The target is a polyketide cyclase from a Paracoccaceae bacterium, or possibly one domain of it.

Target sequence: MCSDFTSIRQNYDRALVAELPGGRTAYSYDGIDEFWMGLRASFPNAKFEVHHTIGLDEKMLSPRSAIRWSLSGKHDGLGAFGKPTGADVYIMGISHAEFGPRGIRREFTVFDEVAIWKQILLHSGEV

Starting nanobody, numbered sequentially like the target: QVQLQESGGGLVQPGGSLRLSCAASGTTLSLFALGWYRQAPGKERELVASIAFGVFPDYAESVEGRFTISRDNVKNTLYLQMNSLKPEDTAMYYCRDERRGSWGQGTQVTVSS

Predicted structure:
């Protein structure tokens, strides 16, 4: 029933789409913000670092950029990864974006959520 | 081509507040990494605050607890809320989209009695 109303979404064929870890897809800024807020909520004091940035403007394609980043810190908040455990966590991720002239955007983010859970469980002695 | 326009600067008394805005025209601001820099006369530009994905802020020690960086994806605007302003915060403030490496013209903030 949700996405089966594709007739309502036909005018969004170039609408914002974000492909997120865990097979999730977001179709709005609110959905993207909710995802990142959930990650931040689990690791509110973590340090975010950008390690590499690539921008690309190819003929006949929308402008694109990508970053390789990391997030390191403690699991000391209630968010996407449950009740805080105090575990030290390191996350490496890659994010890719395509930009359009009318605000049409596509985003792809990859990082290993299972590895985050492994780090949390190893801290608590469960594996 | 992204054109960045800062606004919201002005003259305020010590202890006052200002909210700076940075708007992009021609395309959207990057979701990845955005920042505010400042340059006082005779000094090098310094990073004041940065934010990644709209939710991972980082601040210079001199402004932490007083300044808040944020992004409104709907309005395509980056903000810097500056509270408890001190005379040493007097500078030209610039926003920067780290992907593109370009600078705007800046907005002047002057804190004096």
């Amino acid at each position: 029933m949700c996405s089966d109303f594709t007739s309502i979404r036909q005018n969004y064929d170039r609408a914002l789409v974000a492909e997120l870890p865990g097979g999730r897809t977001a179709y709005s800024y609110d959905g993207i913000d909710e995802f990142w807020m959930g990650l931040r909520a689990s690791f509110p004091n973590a340090k975010f670092e950008v390690h590499h940035t690539i921008g690309l403007d190819e003929k006949m394609l929308s402008p694109r950029s990508a970053i390789r980043w990391s997030l390191s810190g403690k699991h000391d908040g209630l968010g996407a990864f449950g009740k805080p455990t105090g575990a030290d966590v390191y996350i490496m991720g890659i994010s890719h974006a395509e930009f359009g002239p009318r605000g049409i955007r596509r985003e792809f983010t990859v990082f290993d959520e299972v590895a985050i859970w492994k780090q949390i469980l190893l801290h608590s002695g469960e594996v | 081509q992204v054109q960045l326009q800062e606004s919201g600067g002005g003259l305020v008394q010590p202890g006052g507040s200002l909210r700076l805005s940075c708007a992009a025209s021609g395309t959207t601001l990057s979701l990845f990494a955005l920042g505010w820099y400042r340059q006082a006369p005779g000094k090098e530009r310094e990073l004041v605050a940065s934010i990644a994905f709209g939710v991972f802020p980082d601040y210079a020690e001199s402004v932490e607890g007083r300044f808040t960086i944020s992004r409104d994806n709907v309005k395509n605007t980056l903000y810097l809320q500056m509270n408890s302003l001190k005379p040493e915060d007097t500078a030209m403030y610039y926003c920067r989209d780290e992907r593109r490496g370009s600078w705007g013209q800046g907005t002047q903030v002057t804190v004096s009695s």

All structures and outcomes here are computed predictions, and none comes from an experiment.

Round 1. With the starting nanobody as the reference, what does L31Y do in CDR1, where Leu31 has no steady contact with the target?

Result: Predicted affinity is about unchanged. The pose shifts, but the tyrosine finds no lasting partner either, and the edit is dropped.

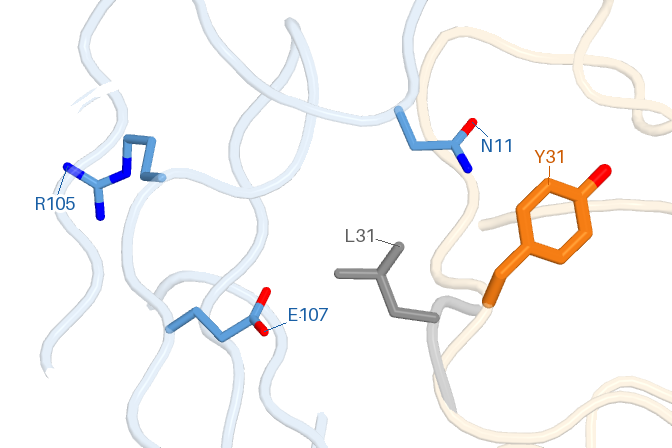
L31Y near target Asn11, Arg105 and Glu107, with the old side chain gray, the new one orange and the target's residues blue. Each close-up shows one of several predicted models, with close polar atoms joined by dashes; the text goes by what most predictions agree on, which may be fewer bonds.

Round 2. Ser30 in CDR1 only grazes the target's Phe99. How does S30G fare?

Result: It is favored by the calculation and becomes the reference. Gly30 touches Phe99 just as lightly, so contacts do not explain the gain. Glycine may allow a backbone shape that suits the loop.

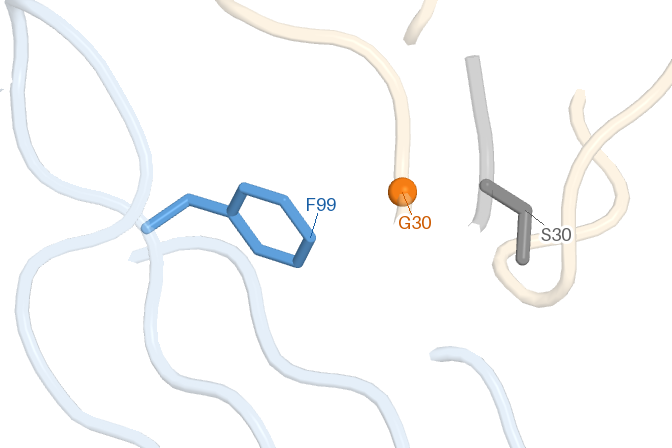
S30G beside target Phe99.

Round 3. Leu31 now brushes the target's Ile32, Ile104 and Glu107. What does L31Y do in this setting?

Result: The calculation has no real preference, and the reference stays. Tyr31 packs against both isoleucines and hydrogen-bonds to Glu107, so added contacts need not bring a predicted gain.

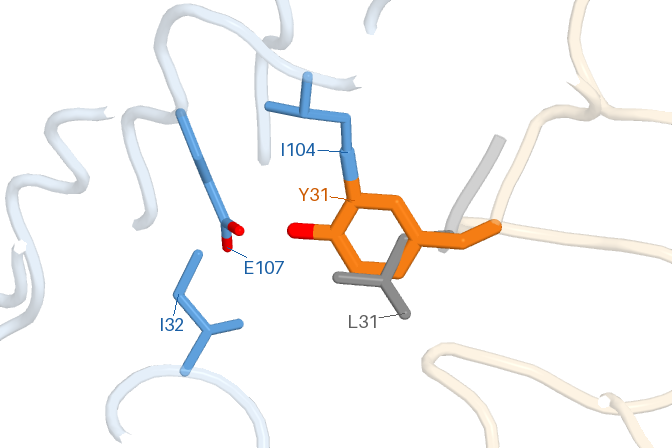
L31Y with target Ile32, Ile104 and Glu107.

Round 4. What follows from F32V/F53H/E98N? Phe32 in CDR1 lies against the target's Ile67, Ser95, His96, Ala97 and Glu107. Phe53 in CDR2 meets target Trp36, Phe48, Ile67, Trp69 and Ser95, and Glu98 in CDR3 meets target Ser65.

Result: Predicted affinity falls. Val32 keeps only Ile67. His53 retains Trp36 and Phe48 and hydrogen-bonds to Ser95, while Asn98 rests on target Thr53. Thinner hydrophobic packing is a likely cause, though no edit is isolated.

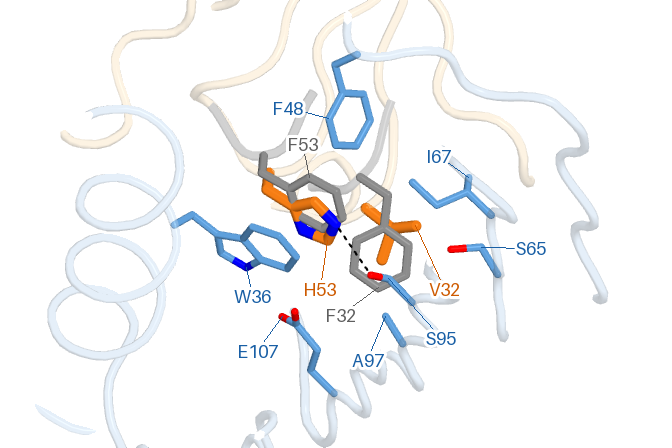
F53H and F32V among target Trp36, Phe48, Ile67, Ser95 and Ala97.

Round 5. Arg100 in CDR3 makes slight contact with the target's Thr53. How is R100Y judged?

Result: The variant is predicted to bind worse. Tyr100 only skims target Phe99, and the binder's Asp58 gains a salt bridge to target Lys47. These contacts do not account for the loss.

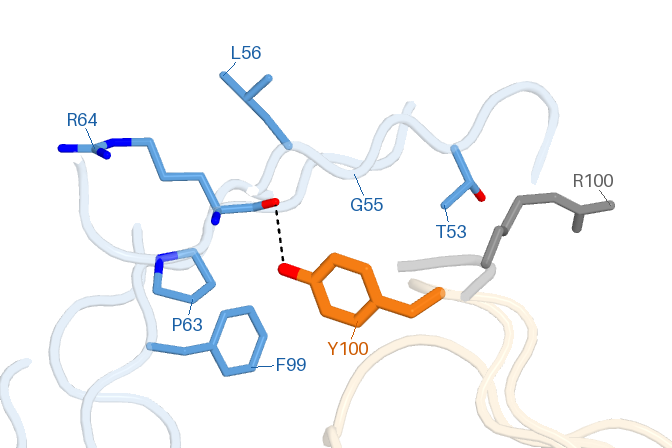
R100Y near target Thr53, Arg64 and Phe99.

Round 6. What happens with G30T/F32Y/R100G? Gly30 grazes target Phe99, Phe32 covers the patch around target Ile67 and Ala97, and Arg100 brushes target Thr53.

Result: The set is computed to be unfavorable, and the pose shifts. Thr30 packs on Phe99, Tyr32 adds hydrogen bonds to the backbone of target His96 and Ala97, and Gly100 has no steady contact. Giving up Gly30 or Arg100 may outweigh the new bonds.

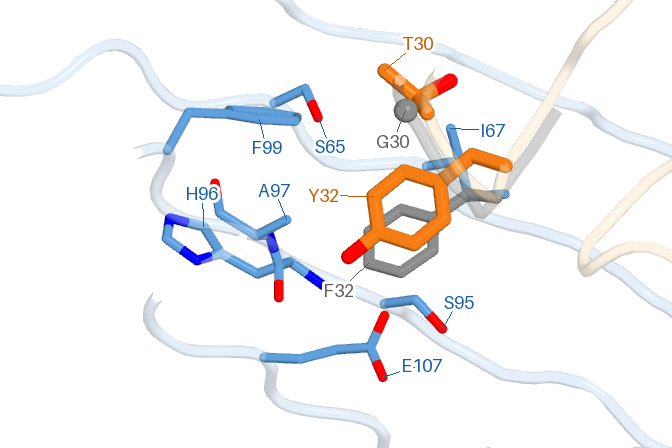
F32Y and G30T with target Ile67, His96, Ala97 and Phe99.

Round 7. Ala52 in CDR2 sits against the target's Phe48. What is the effect of A52R?

Result: It is strongly disfavored by the calculation, which cannot place the variant reliably. A long, charged side chain probably does not fit where a methyl group meets the ring.

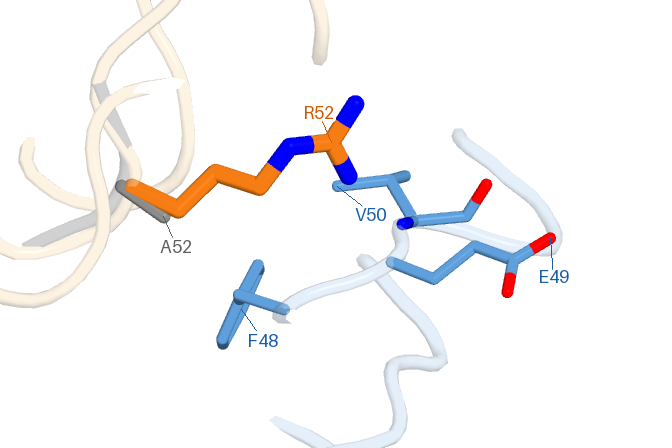
A52R laid onto the earlier pose, by target Phe48, Glu49 and Val50.

Round 8. Thr28 in CDR1 rests on the target's Phe99, Gly103 and Ile104. What does T28N do?

Result: Predicted affinity drops. Asn28 trades that packing for a hydrogen bond to the backbone of target Asn11. Threonine's methyl group likely suits the nonpolar patch better than an amide does.

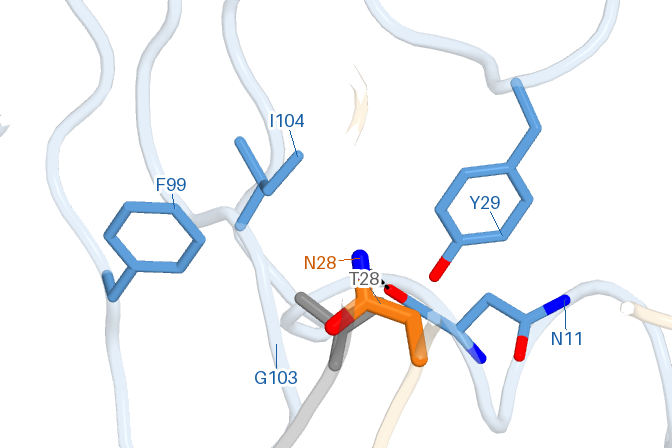
T28N with target Asn11, Phe99, Gly103 and Ile104.

Round 9. Gly26 in CDR1 lightly touches the target's Pro101. How does G26T compare?

Result: The two are computed to be about equal, and the reference stands. Thr26 remains at the fringe, and the binder's Asp58 gains a salt bridge to target Lys47 with no evident benefit.

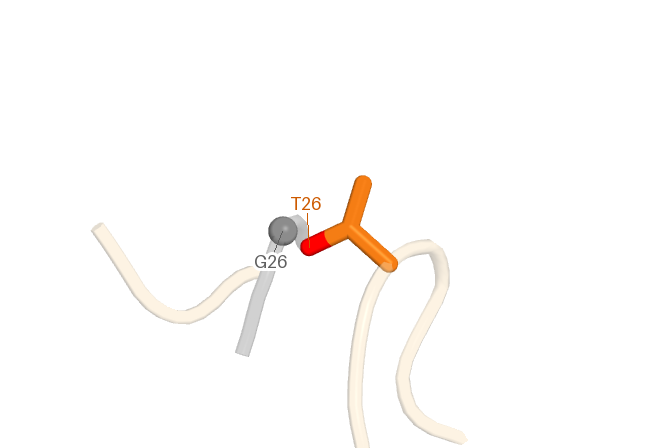
G26T, with no target residue close enough to draw.

Round 10. What comes of L31Y/P57I/R99L? Leu31 brushes target Ile32, Ile104 and Glu107, Pro57 in CDR2 grazes target Arg40, and Arg99 in CDR3 packs on target Phe99.

Result: Predicted affinity rises sharply, and all three edits enter the reference. In a shifted pose, Leu99 packs on the target's Ser65, Ala66, Ile67 and Phe99, and its backbone hydrogen-bonds to Ser65. Tyr31 meets target Ile8, Asn11, Tyr12, Ile32 and Trp36, while Ile57 has no steady partner. The binder's Asp58 now lies on target Lys47 and hydrogen-bonds to the backbone of target Phe48.

Leucine plausibly suits this largely nonpolar strand surface better than arginine. L31Y alone was neutral, but the credit cannot be assigned to any one edit.

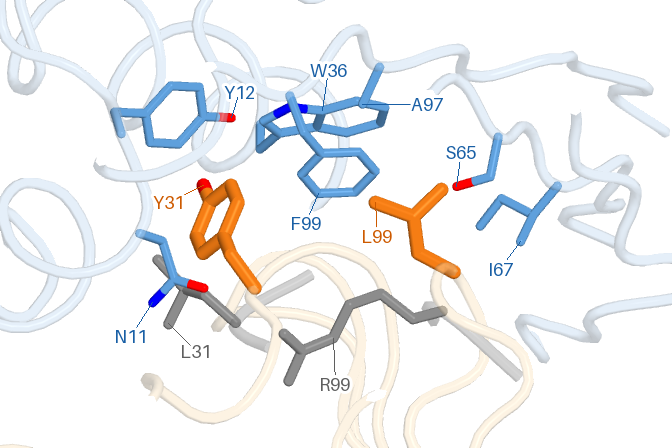
R99L and L31Y, with the old binder laid onto the new pose, near target Asn11, Tyr12, Trp36, Ser65, Ile67 and Phe99.

Round 11. Leu29 in CDR1 makes only glancing contact with the target's Asn11. How does L29E fare?

Result: The variant is predicted to bind better and becomes the reference. Glu29 forms a salt bridge with target Arg14, and its backbone hydrogen-bonds to the backbone of target Arg102 and Ile104. The charge pair probably holds the loop where those main-chain bonds can form. The binder's Tyr31 loses target Trp36, while Leu99 gains target Ile104.

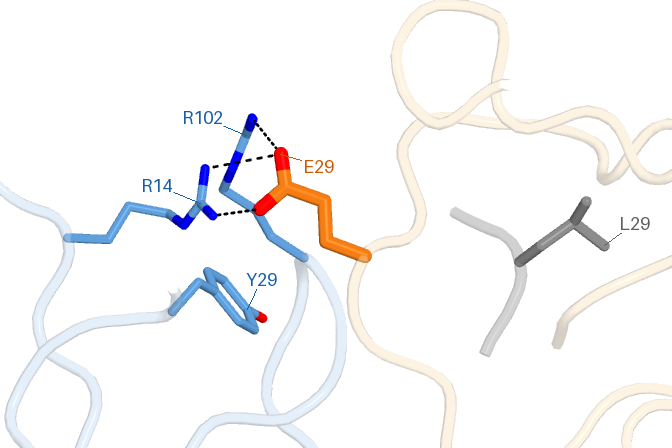
L29E, with the old binder laid onto the new pose, near target Arg14, Tyr29 and Arg102.

Round 12. What does F32Y/F56N/L99R do? Phe32 covers its patch, which now includes target Ile104. Phe56 in CDR2 lies among target Trp36, Leu39, Arg40, Phe48 and Leu71, and Leu99 contacts target Ser65, Ala66, Ala97, Phe99 and Ile104.

Result: It is computed to be highly unfavorable, and no dependable pose emerges. Three hydrophobic side chains become more polar at once, which likely weakens several anchors, though their shares are unknown.

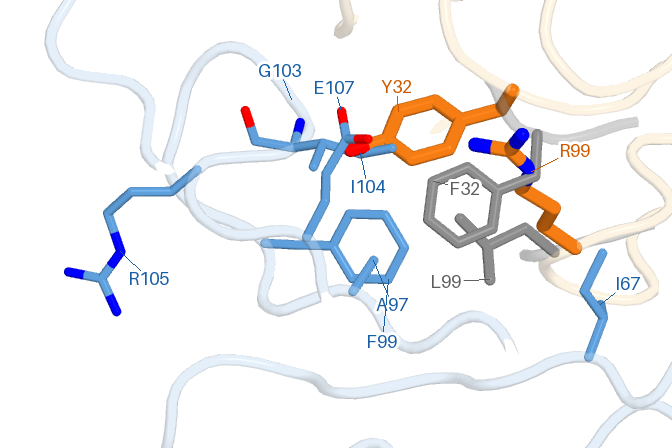
L99R and F32Y laid onto the earlier pose, near target Ile67, Ala97, Phe99 and Ile104.

Round 13. Asp58 in CDR2 touches the target's Lys47 and Phe48 and hydrogen-bonds to the Phe48 backbone. What is the outcome of D58N?

Result: Predicted affinity falls steeply. The binder takes a different pose, with Asn58 against target Glu49 and Val50 and bonded to the Val50 backbone. The side chains are nearly the same shape, so the negative charge near Lys47 probably helps set the binder's position.

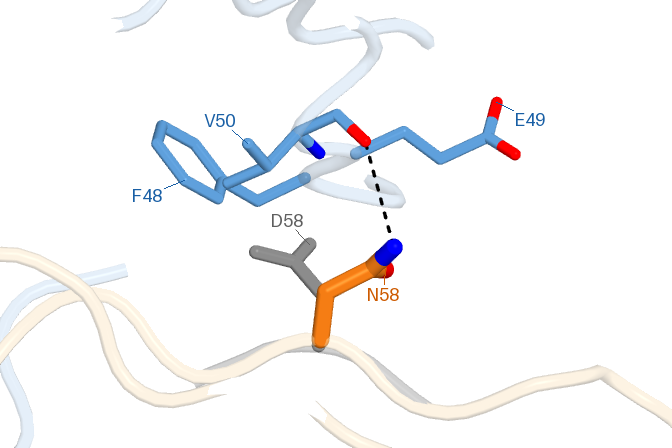
D58N, with the old binder laid onto the new pose, by target Phe48, Glu49 and Val50.

Round 14. How is Y31K/F32W/L99M judged? Tyr31 by now only grazes target Ile104, while Phe32 and Leu99 cover neighboring strand patches that share target Ala97 and Ile104.

Result: The calculation strongly disfavors it, and the pose shifts. Lys31 has no steady contact, Trp32 moves to target Phe99 and Gly103, and Met99 lies on target Gly55 and Ser65. The binder's Glu29 loses both main-chain bonds. Side-chain shape may matter here as well as hydrophobicity, but the edits are not separated.

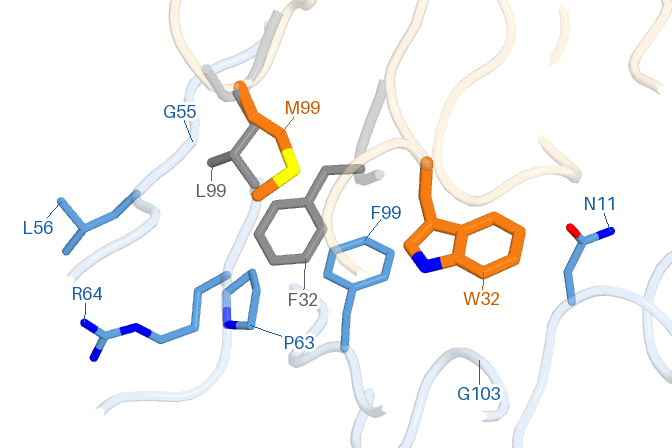
L99M and F32W, with the old binder laid onto the new pose, near target Gly55, Phe99 and Gly103.

Round 15. What happens with T27S/F53Y/D58N? Thr27 in CDR1 rests on target Arg102, Phe53 on target Trp36, Phe48 and Ser95, and Asp58 on target Lys47 and Phe48.

Result: This variant is predicted to bind much worse, in a different pose. Ser27 loses contact and Asn58 moves to target Glu49. Tyr53 leaves the aromatic pair for target Ile67, Ala97, Phe99 and Ile104, hydrogen-bonding to target Ser65 and Ser95. D58N was very costly alone and could explain the loss.

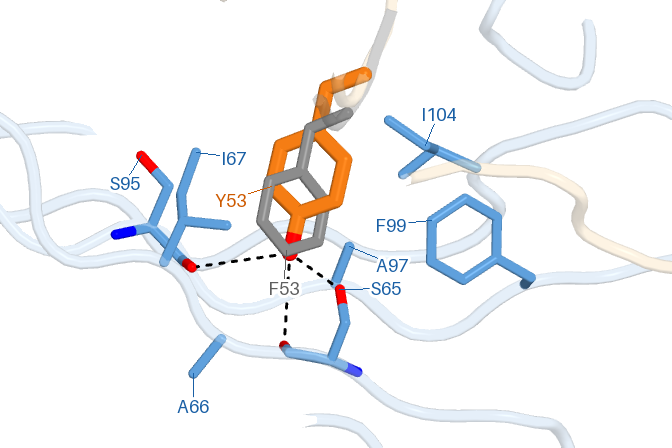
F53Y, with the old binder laid onto the new pose, among target Ser65, Ile67, Ser95 and Phe99.

Round 16. Gly30 now skims the target's Tyr29 and Ile104. What does G30T do by itself?

Result: Predicted affinity drops a long way. The pose shifts, Thr30 finds no steady partner, and the binder's Glu29 loses its main-chain bonds to target Arg102 and Ile104. As in round 2, glycine seems to matter for the loop shape it permits.

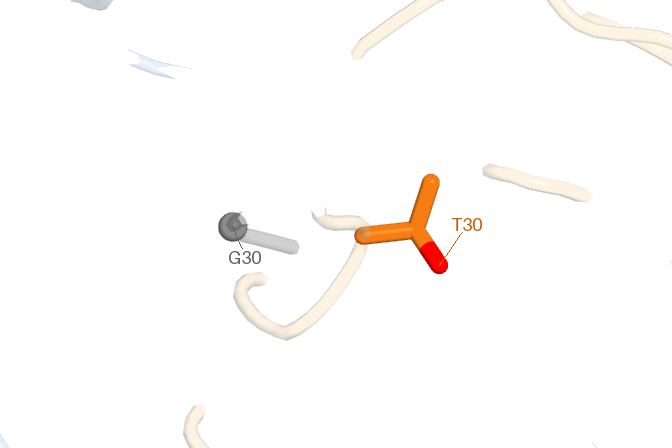
G30T, with the old binder laid onto the new pose and no target residue close enough to draw.

Round 17. How does E29L/G30S/V55I fare? Glu29 holds target Arg14, Arg102 and Ile104, and Gly30 skims target Tyr29 and Ile104. Val55 in CDR2 packs on target Trp36, Met37 and Arg40.

Result: The combination is computed to be very unfavorable. Leu29 gives up the salt bridge and its backbone bonds to target Asn11 instead, which Ser30 grazes. Ile55 keeps Trp36 and Arg40 and adds a backbone bond to the latter. Undoing two favored edits probably explains the fall, leaving V55I hard to judge.

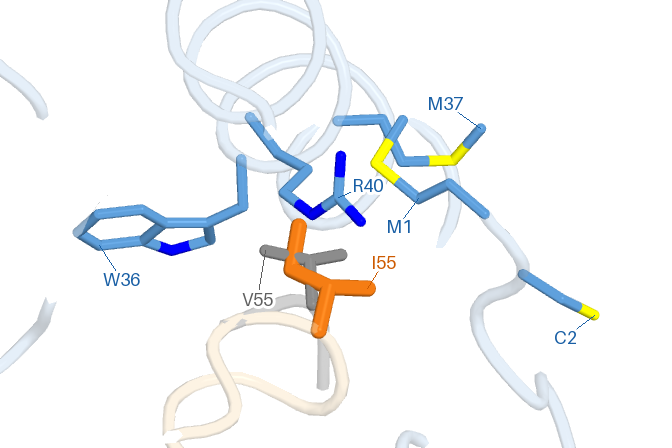
V55I beside target Trp36, Met37 and Arg40.

Round 18. What follows from T27Q/G30W/F53M? Thr27 touches target Arg102, Gly30 lies near target Tyr29 and Ile104, and Phe53 packs on target Trp36, Phe48 and Ser95.

Result: It is heavily disfavored by the calculation. In a shifted pose, Gln27 and Trp30 lack steady contacts, Met53 reaches only target Ile67, and Glu29 again loses its main-chain bonds. Replacing Gly30 may be enough, although the lost aromatic packing could contribute.

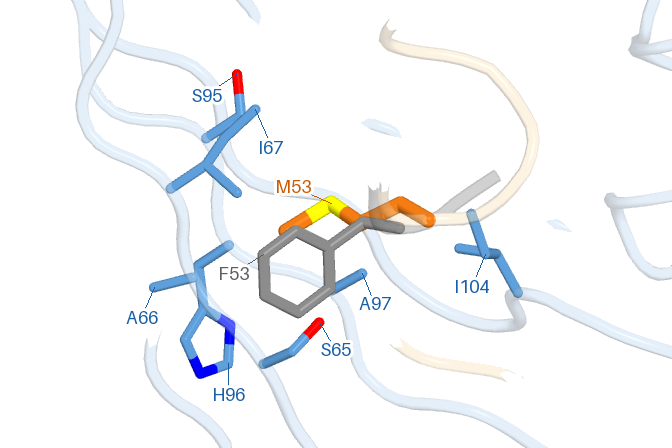
F53M, with the old binder laid onto the new pose, near target Ile67, Ser95 and Ala97.

The best design is the reference from round 11, carrying L29E/S30G/L31Y/P57I/R99L. It is predicted to bind far better than the start, with a confidently modelled interface.

Final sequence: QVQLQESGGGLVQPGGSLRLSCAASGTTEGYFALGWYRQAPGKERELVASIAFGVFIDYAESVEGRFTISRDNVKNTLYLQMNSLKPEDTAMYYCRDELRGSWGQGTQVTVSS

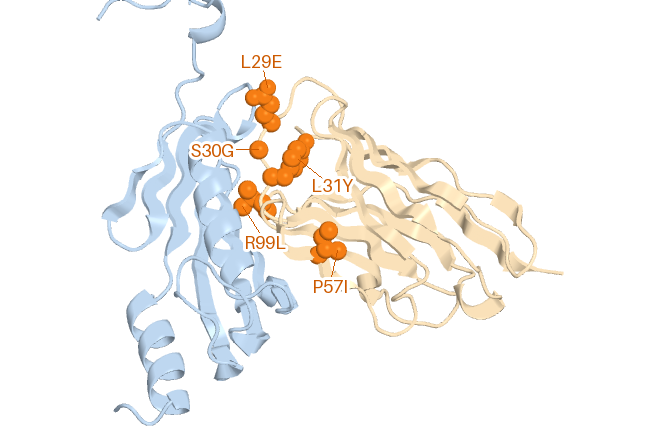
The final complex, with the target pale blue, the binder pale orange and the side chains that differ from the start as orange spheres.

For this target, the predictions favor a hydrophobic center on the binder. Phe32 and Leu99 cover the target's strands around Ile67, Ala97, Phe99 and Ile104, while Phe53, Val55 and Phe56 gather around target Trp36, with both rings also reaching Phe48. These binder positions changed only in groups, so their individual requirements are less certain.

Single edits support two acidic binder residues, Glu29 facing target Arg14 and Asp58 beside target Lys47, along with glycine at binder position 30. In the earlier pose they also favor keeping Thr28, Arg100 and the small Ala52, while positions 26 and 31 tolerate the substitutions tried alone.

The calculations argue against adding a side chain at binder position 30, placing a bulky charge at 52, neutralizing Asp58, or trading the central hydrophobic packing for polar groups. Extra hydrogen bonds do not reliably raise predicted affinity.